Nanobody designs against a Nitrospirota DNA-binding protein

The target was a DNA-binding protein from Nitrospirota. Its site was a helical surface where arginine and lysine side chains lay among hydrophobic ones.

Target sequence: MVETIENKQDREAMAVEEMKRASDELRSARVLYDNKLYFKSASSAYYAVYHSAKALLLLKGIAPKSHEGVERMFALHYIRSGEIEIQIGKTIGKLMKMREEADYYPEVPFEKNETLSAIKMATAFVRTARERIKEKNFT

Starting nanobody: QVQLVESGGGLVQSGDSLRLSCTASGRISDLLYIGWYRQAPGKRRELVADIWFGDDKYYADSVKGRFTISRDNTKDTVYLQMNSLKPEDTAVYYCNAFDVILIVDYWGKGTQVTVSS

Here is the predicted structure of the unmutated complex.
Amino acid sequence: MVETIENKQDREAMAVEEMKRASDELRSARVLYDNKLYFKSASSAYYAVYHSAKALLLLKGIAPKSHEGVERMFALHYIRSGEIEIQIGKTIGKLMKMREEADYYPEVPFEKNETLSAIKMATAFVRTARERIKEKNFT
Amino acid sequence: QVQLVESGGGLVQSGDSLRLSCTASGRISDLLYIGWYRQAPGKRRELVADIWFGDDKYYADSVKGRFTISRDNTKDTVYLQMNSLKPEDTAVYYCNAFDVILIVDYWGKGTQVTVSS
Repeated sequence: MVETIENKQDREAMAVEEMKRASDELRSARVLYDNKLYFKSASSAYYAVYHSAKALLLLKGIAPKSHEGVERMFALHYIRSGEIEIQIGKTIGKLMKMREEADYYPEVPFEKNETLSAIKMATAFVRTARERIKEKNFT
Repeated sequence: QVQLVESGGGLVQSGDSLRLSCTASGRISDLLYIGWYRQAPGKRRELVADIWFGDDKYYADSVKGRFTISRDNTKDTVYLQMNSLKPEDTAVYYCNAFDVILIVDYWGKGTQVTVSS
């Protein structure tokens, strides 16, 4: 289900918290990567994207309650509108699929290169989200 | 806050080499990555090369095989060795880093590289 957030101060406060969570997840992804815990590292990279996508949706007063809701609403409001470059926008779906496959097949090893790729994609997404929040003078 | 200072730019002829340096005021080992961008007059800034915390490197197709990125964590410096320079490489070269803790980009002031034919 998707909630609508009408109060602009509430949107800003919630978006700041989501971006803080995104930062924590990227930091975790690096620590886990450095310790060769690649599955957990890639999972943290996904959550960085998830939280920064939620922050961007909050700029438009939209608060989905599920991972699928975040992906669907982000595609509708940011990708189809052309506000976010398609390659960046595809990051949500790609990393969500990677995390789901790792969860369902824990015996299949998650490799160093795949994990680094996830961190790079997540970093680009978080960077893009921060820039857009700055442009809207939220903070 | 990290400050980035580029150096090593100049005027050279086609086929020459230059080495750019980007020195950080903080520890570069704490950054996710450091990258070199360039901007020619009337064009958008473009990524040239970057180096990530695991020493993973990326090069734009236009410079692959000619440019080499490297870093020295003891000097907090990233280098861009530019060989076989072409007039198309003429641009202001900028050093960039992203701090994941503060969620901020750091940019240097840039260094001019001019390659005459």

All structures and changes in binding were computed, and none was measured. Residues were numbered sequentially along each chain, not by an antibody convention.

In the starting design, CDR1 met target R30 and R127, while CDR2 lay against target Y33, L116, I119, K120 and T123. CDR3 spanned two helical stretches of the target, M19 to R27 and T123 to E131. This design was the first incumbent, the running best on which replacements were made.

1. F98Y in CDR3 gave far lower predicted affinity. Binder F98 had rested against target T123 and R127, and with tyrosine there the complex could not be modelled reliably. The only addition was a hydroxyl, which suggested little room for extra size or polarity at the ring's tip.

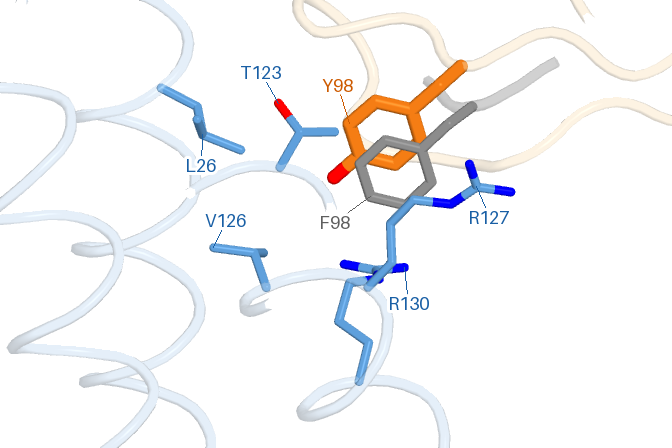
F98Y beside target T123, V126 and R127, with the old side chain gray, the new one orange and target residues blue. These views use one predicted model apiece and draw its polar contacts as dashes; the text counts only contacts that most of the models share.

2. Pairing L31I in CDR1 with I103T in CDR3 lowered predicted affinity. Binder position 31 kept its backbone hydrogen bond to target R30. The smaller, polar threonine added a hydrogen bond to target R130 but gave up the isoleucine's packing against M19 and S23. That loss was a plausible cause, although neither replacement was tested alone.

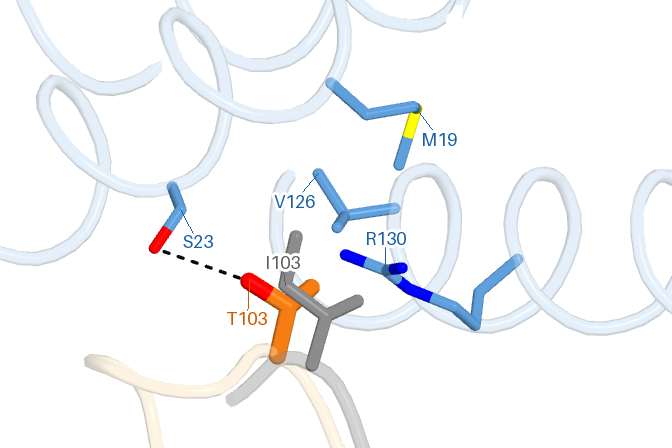
I103T with target M19, S23, V126 and R130.

3. With Y33V in CDR1 and W52F in CDR2, predicted affinity was about the same. Binder V33 scarcely reached target R127, to which the tyrosine had hydrogen-bonded, while F52 covered target K120 and T123 as the tryptophan had. The hydrogen bond and the larger ring both appeared dispensable, but the incumbent stayed.

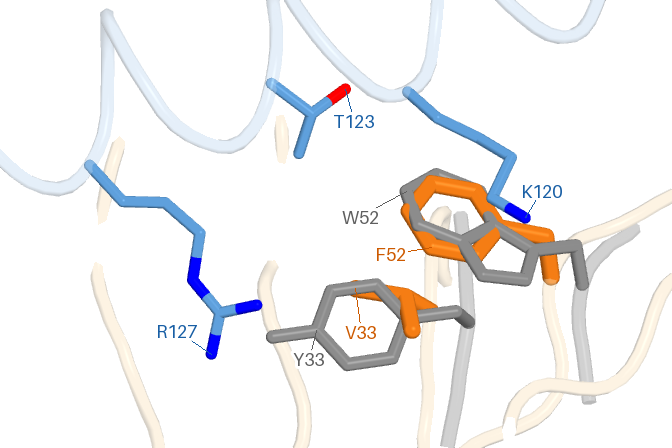
W52F and Y33V near target K120, T123 and R127.

4. Predicted affinity fell sharply with F98S in CDR3. No dependable bound arrangement emerged. Serine was probably too small and polar to replace a phenyl ring lying against target T123 and the long side chain of R127.

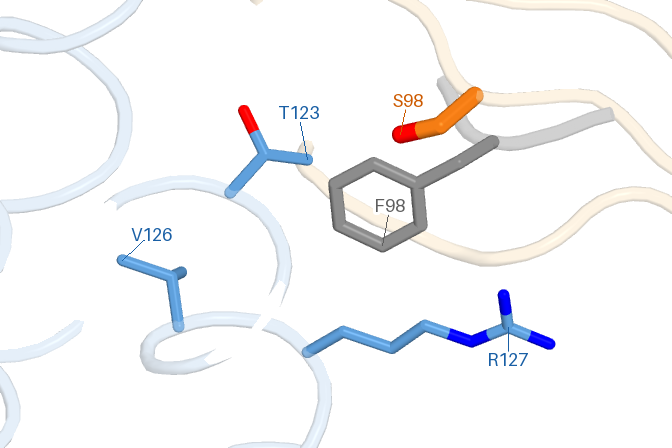
F98S facing target T123, V126 and R127.

5. L31F in CDR1 raised predicted affinity, and this design became the incumbent. Leucine and phenylalanine made the same backbone hydrogen bond to target R30, so the contacts did not explain the gain.

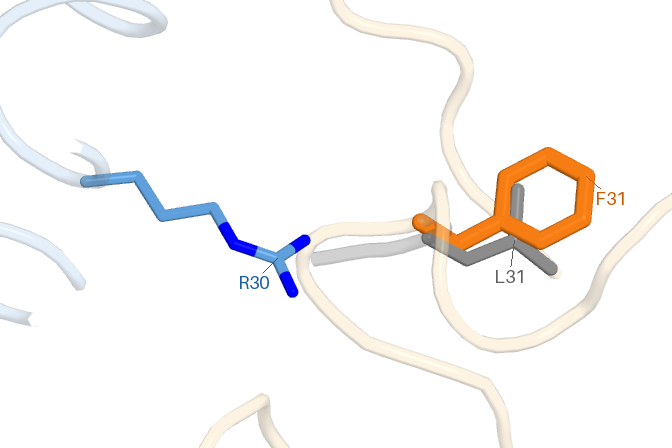
L31F next to target R30.

6. The design carrying L32F in CDR1 and F53H in CDR2 had lower predicted affinity, and the binder shifted on the target. Binder F53 had lain against target R30, Y33, L116 and I119, whereas the more polar histidine kept only L116 and made a backbone hydrogen bond to K120. Binder position 32 extended its reach from target R30 to L116, I119 and K120. CDR3 gained contacts, but CDR1 lost its hydrogen bonds to target R30 and R127. Either replacement could have driven the rearrangement.

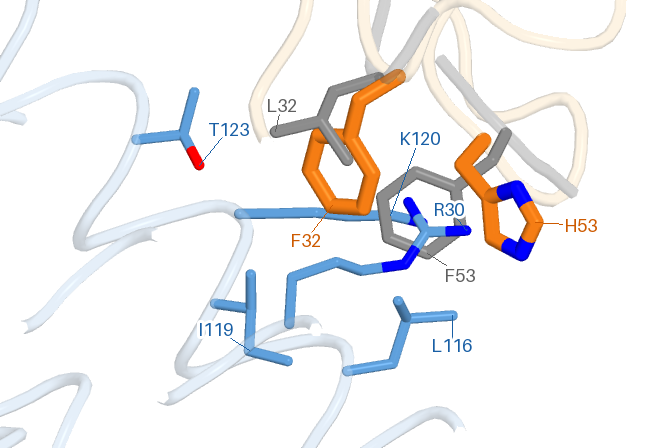
F53H and L32F with target R30, L116, I119 and K120, the old binder laid onto the new pose.

7. V100A and I103L, both in CDR3, left predicted affinity essentially unchanged and were not kept. Alanine preserved the backbone hydrogen bond to target S23 but lost the valine's packing against L26 and R27. Leucine touched target M19, S23, V126 and R130, just as isoleucine did in the incumbent. The valine side chain therefore seemed to contribute little.

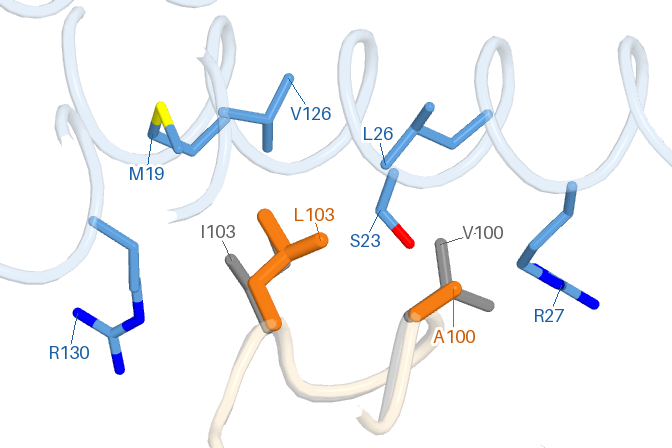
I103L and V100A among target M19, S23, L26, R27, V126 and R130.

8. D56L in CDR2 made predicted affinity much lower. The aspartate had touched target L116 and formed a salt bridge with K120, and the leucine design could not be placed with confidence. Leucine might have suited L116, but it offered nothing to the lysine's charge, which pointed to the salt bridge as important.

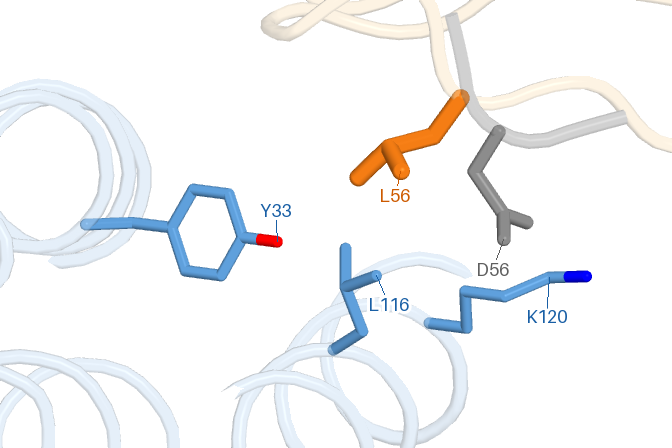
D56L near target Y33, L116 and K120.

9. The CDR2 replacement F53L brought a large drop in predicted affinity. No trustworthy complex was obtained. Although still hydrophobic, leucine presumably lacked the broad, flat face with which phenylalanine had spanned target R30, Y33, L116 and I119.

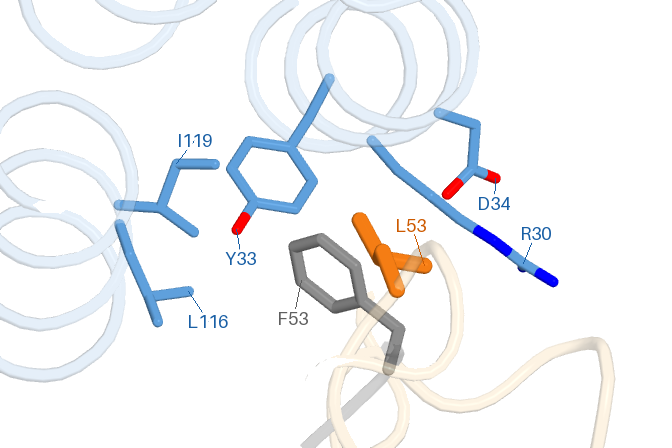
F53L with target R30, Y33, D34, L116 and I119.

10. Predicted affinity was lower with I103V in CDR3. Valine stayed against target S23 and R130, with a backbone hydrogen bond to the latter, but no longer reached M19 or V126. Binder Y33 also lost its packing against target R127. Taken with designs 2 and 7, this suggested that position 103 needed the hydrophobic reach of isoleucine or leucine.

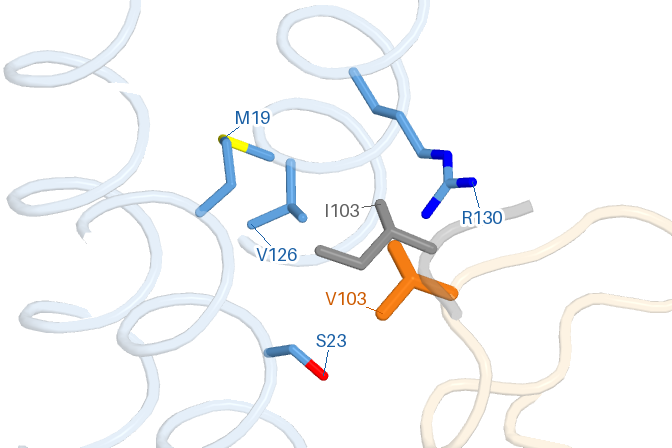
I103V beside target M19, S23, V126 and R130.

11. F98Y, now made on the incumbent carrying F31, gave far lower predicted affinity. This time the complex could be interpreted: tyrosine kept the contact with target T123 but lost R127. Elsewhere, binder Y33 stopped packing against target R127, binder V100 lost its backbone hydrogen bond to target S23, and binder I103 left target M19. Accommodating the hydroxyl appeared to unsettle much of CDR3.

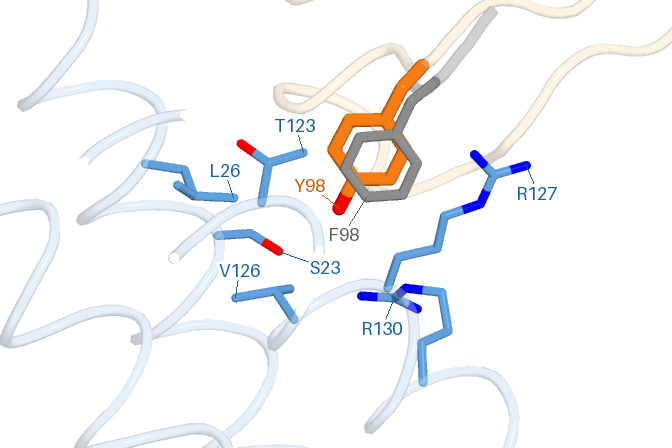
F98Y among target S23, L26, T123, V126, R127 and R130.

12. Together, D56N in CDR2 and F98S in CDR3 lowered predicted affinity greatly. The binder found no convincing placement. Asparagine removed the charge that had paired with target K120, and serine removed the ring against T123 and R127. Because F98S alone had caused a large fall, the cost of D56N could not be judged.

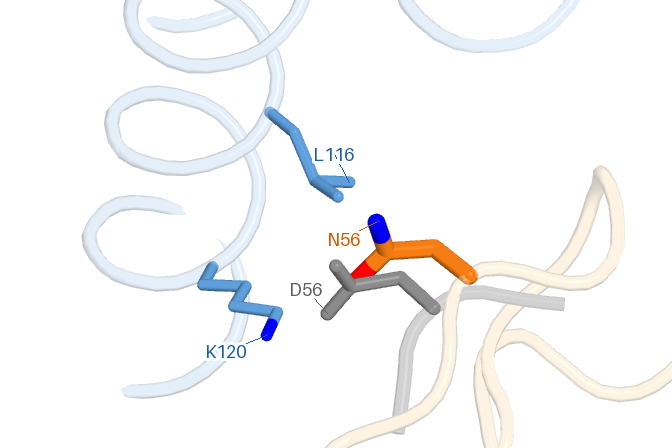
D56N with target L116 and K120.

13. Much lower predicted affinity followed F31R in CDR1 with F98K in CDR3. The model was too uncertain to show what became of the old contacts with target R30, T123 and R127. Both replacements swapped a ring for a positive charge near target arginines, so repulsion may have compounded lost packing, but their effects were not separated.

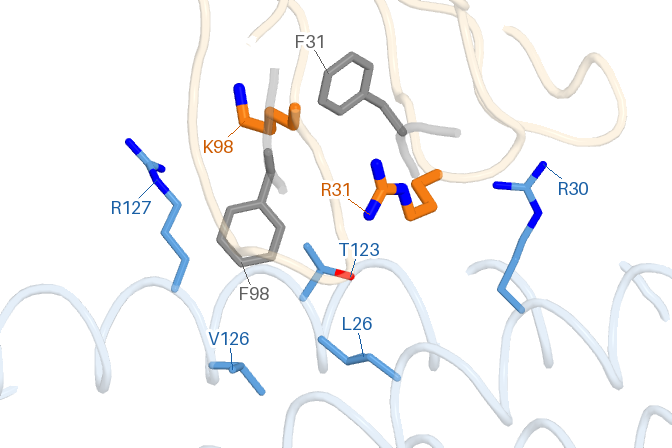
F98K and F31R near target R30, T123 and R127.

14. For Y33T in CDR1 combined with F53V in CDR2, predicted affinity was far lower. No reliable interface remained to inspect. Binder Y33 had contacted target T123 and R127, and binder F53 had covered the patch around target Y33 and I119. Designs 3 and 9 made loss of the F53 ring the likelier cause, without proving it.

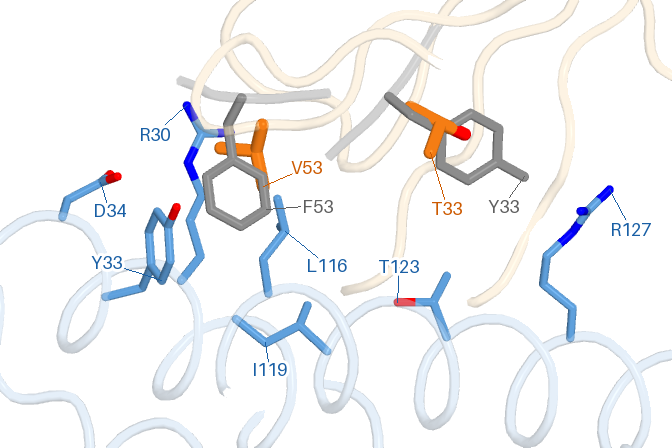
F53V and Y33T with target R30, Y33, I119, T123 and R127, the variant laid onto the earlier design's pose.

15. G54N in CDR2 and I101D in CDR3 gave higher predicted affinity, and both entered the incumbent. Where glycine had made no lasting contact, asparagine hydrogen-bonded to target Y33 and lay against it and L116. Aspartate kept the backbone hydrogen bond to target S23 and exchanged packing against R27 for a salt bridge. Binder Y37 and N96 gained hydrogen bonds to target R127, while binder Y33 and V100 lost packing against target R127 and R27, respectively. Both new side chains suited their neighbours, and either could have helped.

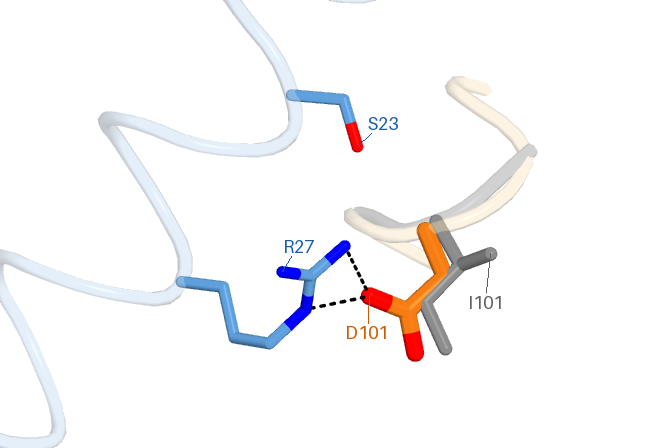
I101D beside target S23 and R27.

16. Predicted affinity rose with Y33V in CDR1 and Y58D in CDR2, making this design the incumbent. Binder Y58 had lacked a consistent partner, whereas D58 joined D56 in pairing with target K120. Valine gave up the tyrosine's packing against target T123 and hydrogen bond to R127. That arginine also lost a hydrogen bond from binder Y37 and packing from binder D105. The new salt bridge plausibly outweighed these losses, although Y58D was never tested alone.

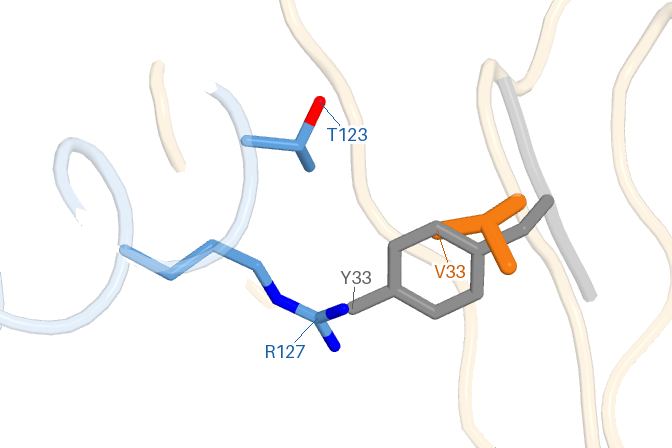
Y33V with target T123 and R127.

17. D101A in CDR3 made no appreciable difference to predicted affinity, and the incumbent retained D101. Alanine kept the backbone hydrogen bond to target S23 and lost the salt bridge to R27. That bridge thus seemed worth little, hinting that the gain in design 15 came from N54 or from removing the isoleucine.

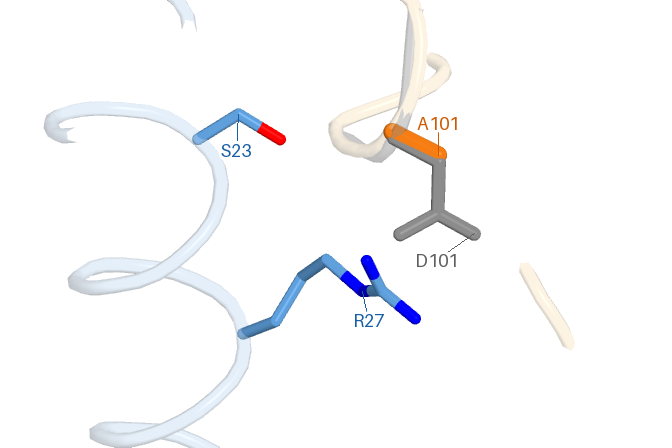
D101A next to target S23 and R27.

The best overall was design 16, which carried L31F, Y33V, G54N, Y58D and I101D. Its predicted affinity was far higher than that of the starting nanobody, and its interface was modelled with confidence.

Final nanobody: QVQLVESGGGLVQSGDSLRLSCTASGRISDFLVIGWYRQAPGKRRELVADIWFNDDKDYADSVKGRFTISRDNTKDTVYLQMNSLKPEDTAVYYCNAFDVDLIVDYWGKGTQVTVSS

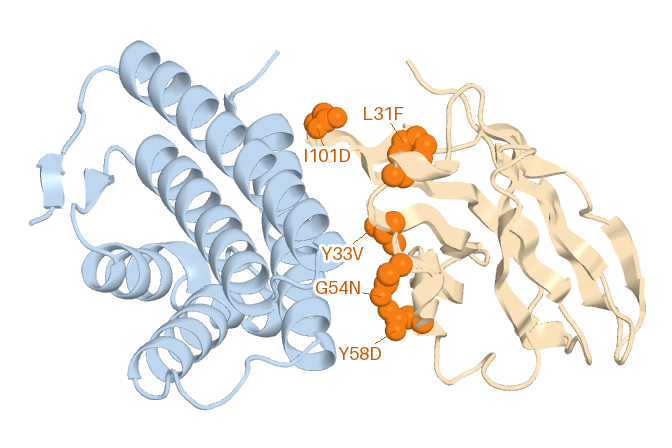
The whole final complex, with the target pale blue, the binder pale orange and side chains that differ from the start as orange spheres.

The predictions favored a binder anchored by phenylalanines: F53 on the patch formed by target R30, Y33, L116 and I119, and F98 against target T123 and R127. They also favored isoleucine or leucine at binder position 103, reaching target M19 and V126, and aspartate at 56, facing target K120. Phenylalanine at binder position 31 helped for no evident structural reason. Binder N54, bonded to target Y33, and binder D58, paired with target K120, each belonged to a favorable pair of replacements.

Binder positions 100 and 101 accepted alanine while keeping their backbone hydrogen bonds to target S23, and positions 33 and 52 together accepted smaller side chains. Salt bridges were not equally useful, since those to target K120 appeared to matter more than the one to R27. The changes to avoid, by these predictions, were removing either anchoring ring, adding a hydroxyl at 98, shortening 103 and making 56 hydrophobic. Less certainly, they also disfavored positive charge facing this arginine-rich site.